The target is the chemoreceptor glutamine deamidase CheD from Cytophagales.

Target sequence: MRTHVLNIGEVKTDATPSIFTCFGLGSCIGLFVQDRATGISGGAHILLPEDVKANAKDGKCYNVKDALERLFMHFIRGGSTLDTLRAKFVGGANIITASGNVGEKNIRSVIDHLVAHRIFIAALDVGGSSSRTAHFHSCTSELRVRTAENNQYKIF

Starting nanobody, numbered sequentially along the chain: QVQLVESGGGLVQAGGSLRLSCAASGATISTFLMTWFRQAPGKEREFVAAVIGAGGTTTYLPSVKGRFTISRDNAKNTVYLQMSSLKPEDTAVYYCGGKDSSSPFSFNGGGYWGQGTQVTVSS

All structures and effects on binding here are computed rather than measured, so they may be mistaken.

## Step 1: Two loops

What happens if the binder takes G to E at position 53, T to S at position 58 and S to V at position 103? G53 grazes target E104, the T58 backbone hydrogen-bonds to target R108, and S103 brushes target D125 and K154.

The variant ranks far lower and has no reliable pose. No single substitution can be blamed, and the starting sequence remains the working design.

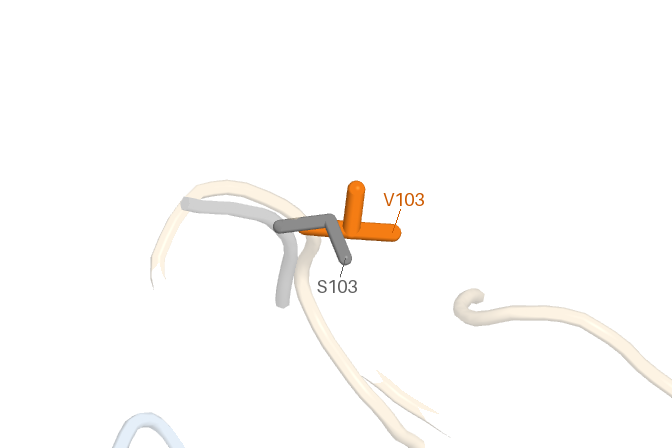
S to V at position 103 is overlaid on the earlier pose, old side chain gray and new orange, with no target residue (blue in these close-ups) near enough to draw. Only one of the repeated predictions is pictured each time, with dashes for its possible hydrogen bonds; only those that persist from model to model count as bonds in the text.

## Step 2: Position 54

The backbone of binder A54, in CDR2, hydrogen-bonds to target E104. How does A to L at position 54 fare?

Predicted binding is much weaker, and the complex cannot be modelled confidently. Leucine may be too bulky here, and it is dropped.

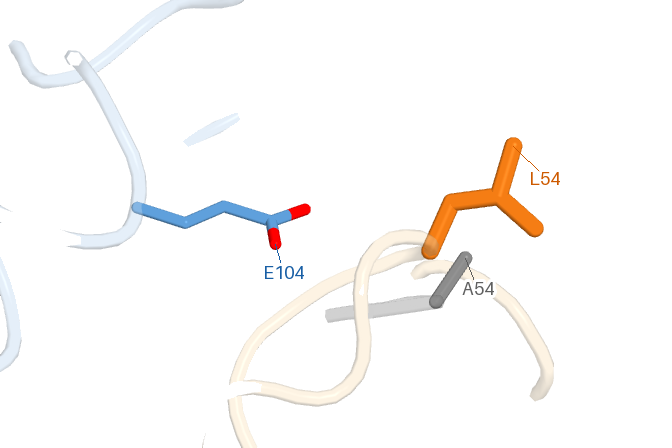
A to L at position 54 is shown with target E104.

## Step 3: Position 58

What about T to I at position 58 alone, where the binder's backbone bonds to target R108?

It is predicted to be very damaging and is discarded. No dependable pose emerges, and a contact made through the backbone does not explain why the side chain matters.

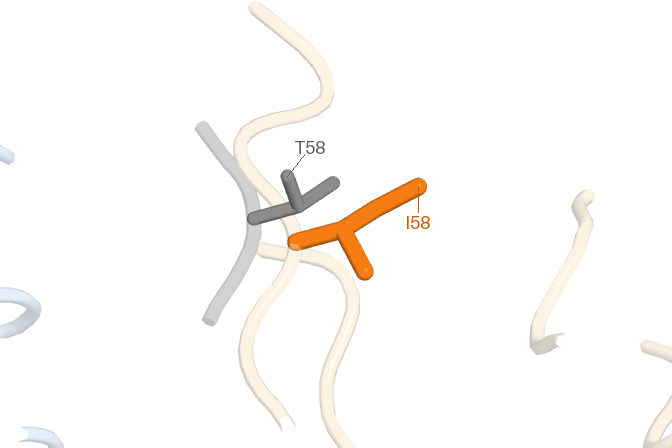
T to I at position 58 has no target residue near enough to draw.

## Step 4: Three CDR3 residues

In the binder's CDR3, P104 rests on target F156, F105 lies against target L124 and pairs with its backbone, and F107 touches target F120. What follows from P to M at position 104, F to N at position 105 and F to L at position 107?

The design ranks far lower, without a credible pose, and is set aside. Three nonpolar contacts change together, so their effects cannot be separated.

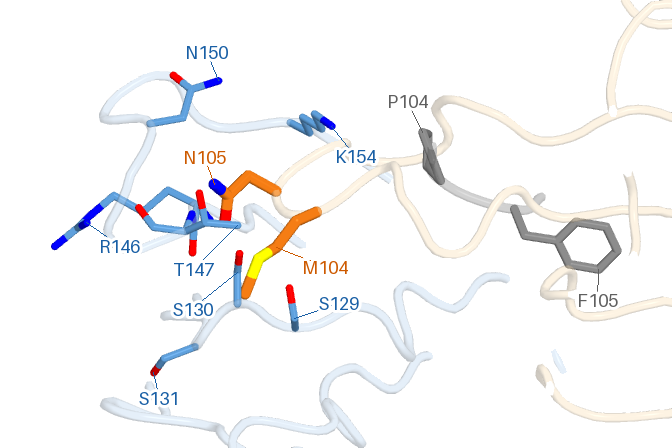
P to M at position 104 and F to N at position 105 are overlaid on the earlier pose near target S129, S130, S131, R146, T147, N150 and K154.

## Step 5: Position 105

How does F to I at position 105 affect the binder's hold on target L124?

Predicted binding is far weaker, with no trustworthy pose, so phenylalanine stays. Isoleucine is also hydrophobic, but its branch next to the backbone may fit this spot poorly.

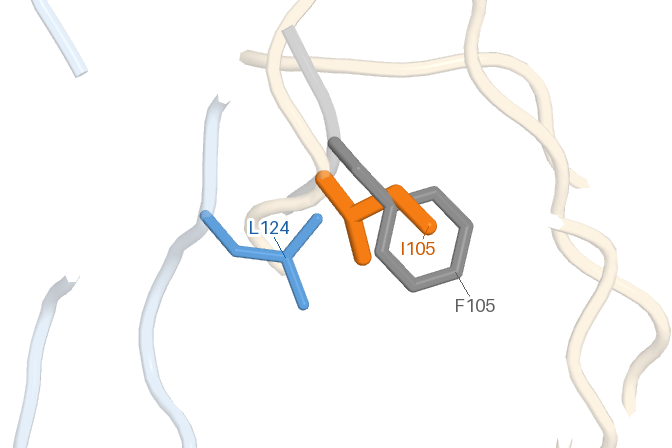
F to I at position 105 is shown with target L124.

## Step 6: Position 102

Binder S102 makes a backbone hydrogen bond to target K154. What does S to L at position 102 do?

It is predicted to be very harmful and is not kept. The pose becomes uncertain, perhaps because this part of the loop needs a small or polar residue.

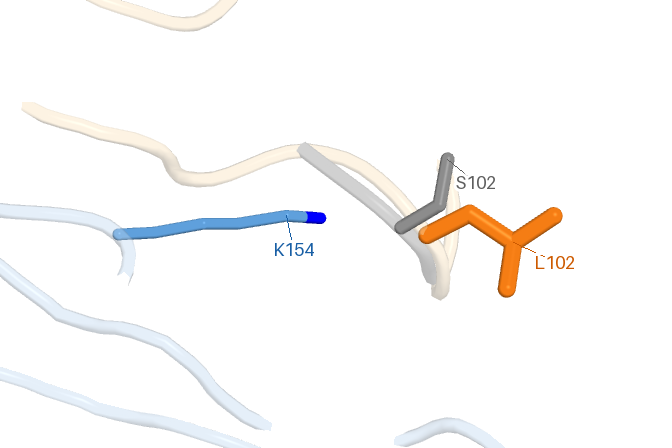
S to L at position 102 is overlaid on the earlier pose beside target K154.

## Step 7: Positions 54, 99 and 107

What comes of A to P at position 54, K to Q at position 99 and F to V at position 107? Binder A54 bonds to target E104, and F107 touches target F120. Binder K99 lies along target L124 to V126, forming a salt bridge with D125 and a hydrogen bond to the V126 backbone, close to the like charge of target R132.

This variant ranks far higher and becomes the working design. P54 only grazes target E104. Q99 hydrogen-bonds to target D125 and keeps the V126 bond, while V107 touches target F120 and A122 and pairs with the A122 backbone. Relief of charge repulsion and the extra backbone pairing may both help, but neither is tested alone.

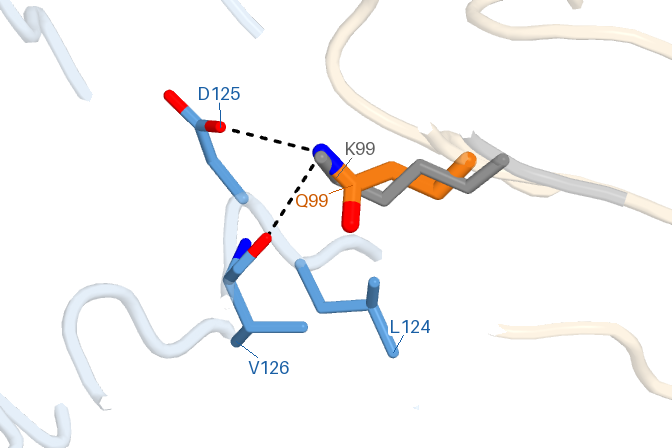
K to Q at position 99 is shown with target L124, D125 and V126.

## Step 8: Position 33

Binder L33, in CDR1, only just reaches target I107, I111, L124 and V126. What is the effect of L to W at position 33?

Predicted binding is much weaker, and leucine stays. W33 leans on target I107, but binder G55 loses its bond to target E104, and binder Q99 its contact with target L124. Tryptophan is probably too large to settle into this hydrophobic patch.

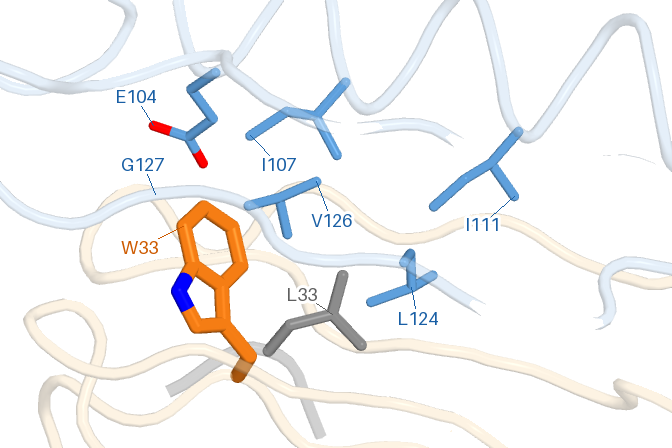
L to W at position 33 is shown with target E104, I107, I111, L124, V126 and G127.

## Step 9: Position 59

Binder T59, in CDR2, touches target I111 and hydrogen-bonds to target D112. How does T to F at position 59 compare?

It ranks far lower, has no convincing pose and is dropped. Phenylalanine lacks the hydroxyl to bond with an aspartate and may also crowd the target's helix.

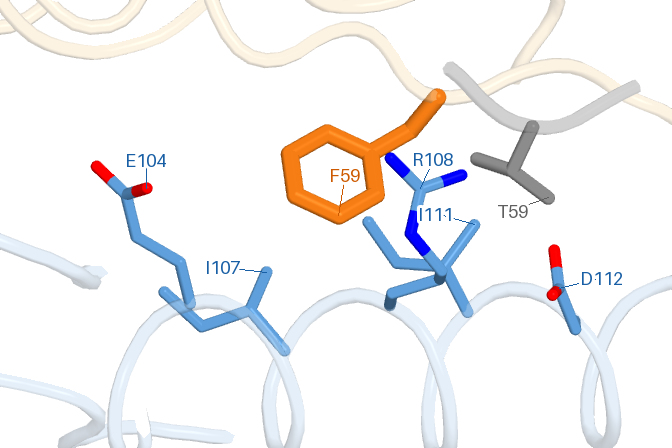
T to F at position 59 is shown with target E104, I107, R108, I111 and D112.

## Step 10: Position 33 again

What does L to F at position 33 do, where leucine meets the target's hydrophobic patch only loosely?

This substitution is predicted to be advantageous and joins the working design. F33 sits against target I111, L124 and V126. Binder S101 gains a backbone bond to target K154, though binder Q99 loses contact with target L124. A single ring seems to fill the space better than leucine, without tryptophan's bulk.

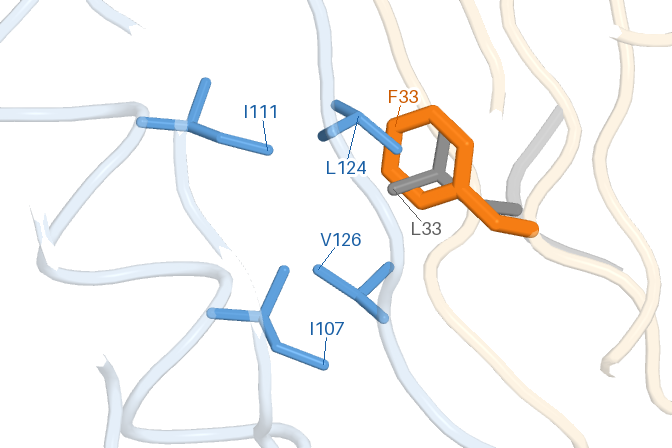
L to F at position 33 is shown with target I107, I111, L124 and V126.

## Step 11: Position 58 again

Binder T58 now hardly meets target R108. What happens with T to E at position 58?

The change is predicted to be harmless, with no clear gain, so threonine stays. E58 bonds to target R108 through its backbone and forms no salt bridge, which may be why the charge adds little.

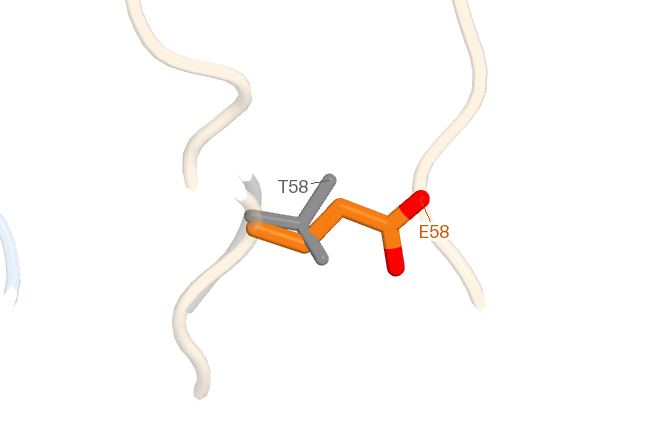
T to E at position 58 has no target residue near enough to draw.

## Step 12: Position 99

Binder Q99 hydrogen-bonds to target D125 and the backbone of target V126. How does Q to Y at position 99 fare?

The variant ranks far lower and is discarded. Y99 touches both residues and still bonds to D125, but the V126 backbone bond is gone. Lysine and glutamine both make that bond, which suggests that a slender hydrogen-bond donor suits this site.

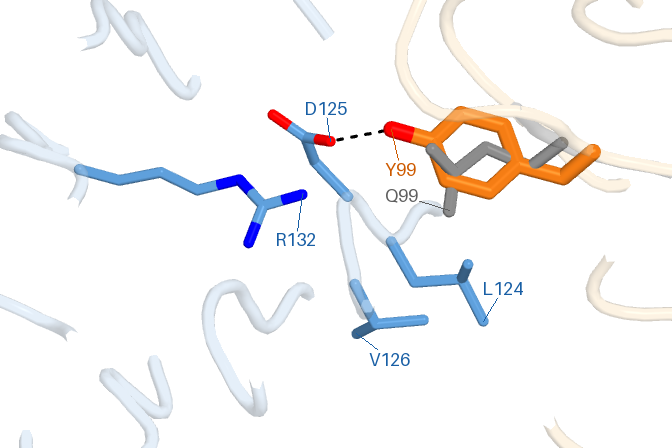
Q to Y at position 99 is shown with target L124, D125, V126 and R132.

## Step 13: Three loops

What results from F to L at position 33, T to K at position 57 and F to W at position 105? Binder F33 covers target I111, L124 and V126, T57 bonds to target E104 and touches R108, and F105 pairs with target L124.

Predicted binding is far weaker, and none is kept. L33 loses target I111, while K57 gives up the E104 bond and lies against the positive target residues K105 and R108. Binder Q99 loses its bond to target D125. W105 spreads over target I121 to L124, but broader contact does not rescue the combination.

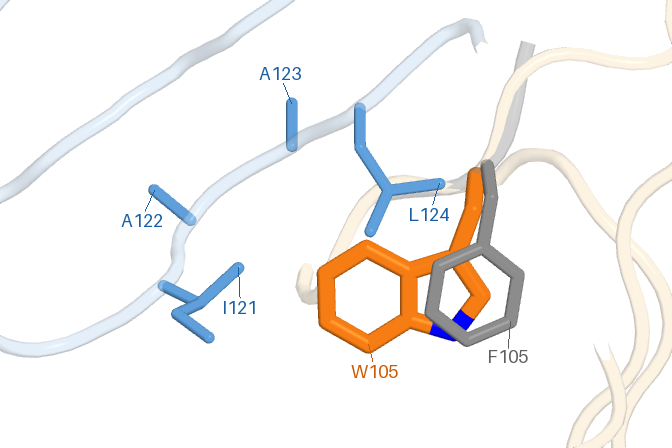
F to W at position 105 is shown with target I121, A122, A123 and L124.

## Step 14: Position 105 again

What about F to L at position 105, at the binder's side-chain and backbone contact with target L124?

It is predicted to be helpful and enters the working design. L105 keeps both contacts, and binder Q99 regains target L124, while binder S102 loses its bond to target K154. Leucine is smaller than phenylalanine and branches farther out than isoleucine, which may ease the fit, although isoleucine was tried in an earlier design.

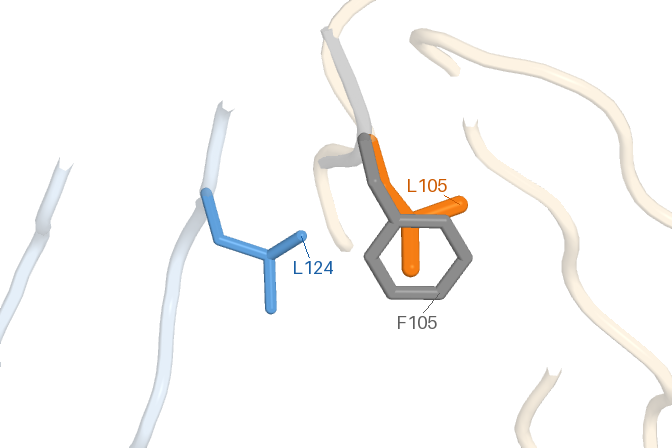
F to L at position 105 is shown with target L124.

## Step 15: CDR1 and CDR3

Binder F33 contacts target I107, I111, L124 and V126, S102 skims target K154, and P104 rests on target D125, K154 and F156. What follows from F to V at position 33, S to R at position 102 and P to F at position 104?

Together they are predicted to be very damaging, leave no reliable pose and are dropped. Valine may underfill the patch and arginine may repel target K154, but neither effect is isolated.

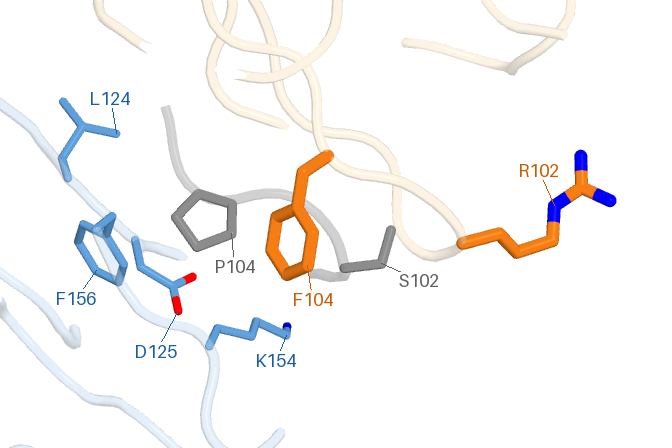
P to F at position 104 and S to R at position 102 are overlaid on the earlier pose near target L124, D125, K154 and F156.

## Step 16: Position 104

How does P to E at position 104 fare, given the proline's contacts with target D125, K154 and F156?

The design ranks about the same, so proline stays. The glutamate touches only target F156, while binder S103 gains a backbone bond to target K154. These changes may offset each other.

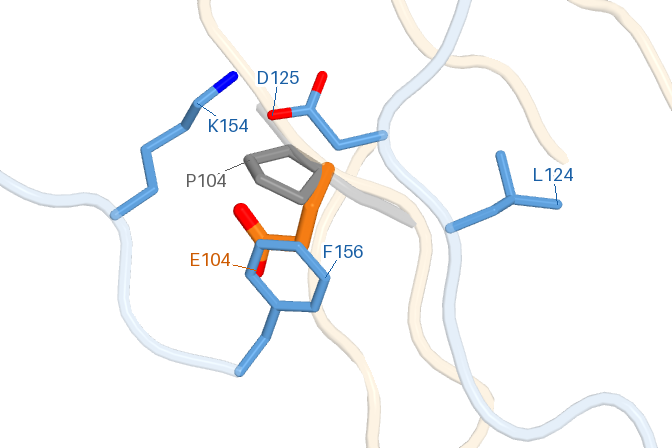
P to E at position 104 is shown with target L124, D125, K154 and F156.

## Step 17: Positions 52, 99 and 101

What happens with I to D at position 52, Q to F at position 99 and S to N at position 101? Binder I52 lies against target E104, I107 and R108, Q99 bonds to target D125 and V126, and the S101 backbone bonds to target K154.

The variant ranks lower and is not adopted. The pose shifts, and D52 forms a salt bridge with target R108 but sits near the like charge of target E104. F99 touches target I107, V126 and G127 without hydrogen bonds, and N101 pairs with the target's S129 backbone. Binder F33 leaves target L124 and V126. The new contacts apparently fail to make up for the old.

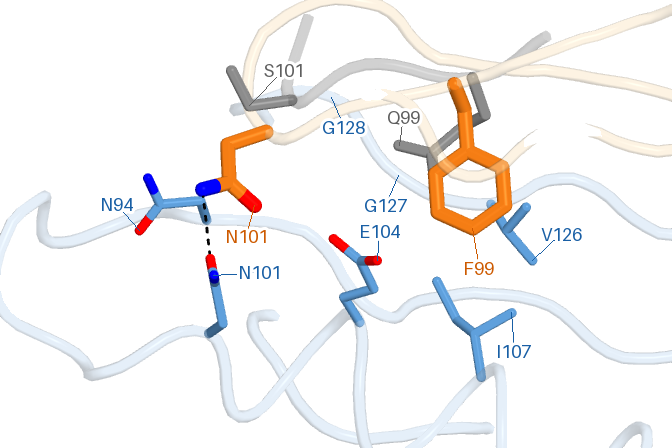
Q to F at position 99 and S to N at position 101 are shown near target N94, N101, E104, I107, V126, G127 and G128, with the old binder overlaid on the new pose.

## What the target wants

The best design comes from step 14. It carries F33, P54, Q99, L105 and V107, has a confidently modelled interface and ranks far higher than the start.

Final sequence: QVQLVESGGGLVQAGGSLRLSCAASGATISTFFMTWFRQAPGKEREFVAAVIGPGGTTTYLPSVKGRFTISRDNAKNTVYLQMSSLKPEDTAVYYCGGQDSSSPLSVNGGGYWGQGTQVTVSS

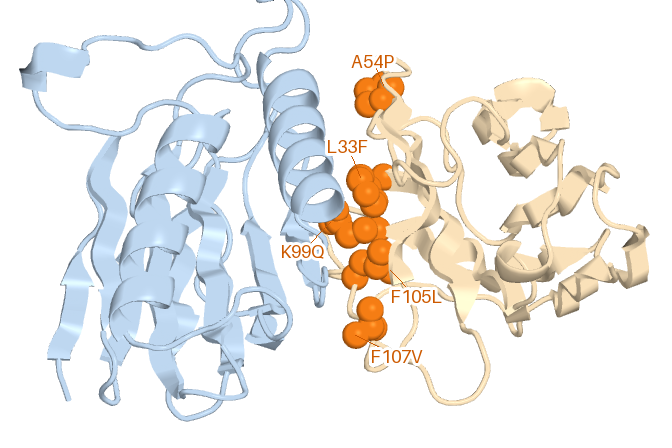
The final complex shows the target in pale blue and the binder in pale orange, with side chains that differ from the start as orange spheres.

The predictions favor a binder that covers the hydrophobic patch where a target helix (I107, I111) meets a strand (L124, V126), with phenylalanine the best fit tried at binder position 33. Along the helix, binder F47, I52 and P62 supply nonpolar contact, while the small polar T57 and T59 bond to target E104 and D112. Binder E44 adds salt bridges to target R36 and R86.

In CDR3, the favored design has modest hydrophobic residues at positions 105 and 107, pairing with the backbones of target L124 and A122. A slender donor at position 99 bonds to target D125 and V126. Binder position 104 tolerates glutamate, as does position 58.

The predictions argue against tryptophan at binder position 33, aromatic rings at 59 and 99, leucine at 54 and 102, and isoleucine at 58 and 105. They favor side chains that fit closely and preserve hydrogen bonds over those that simply add bulk.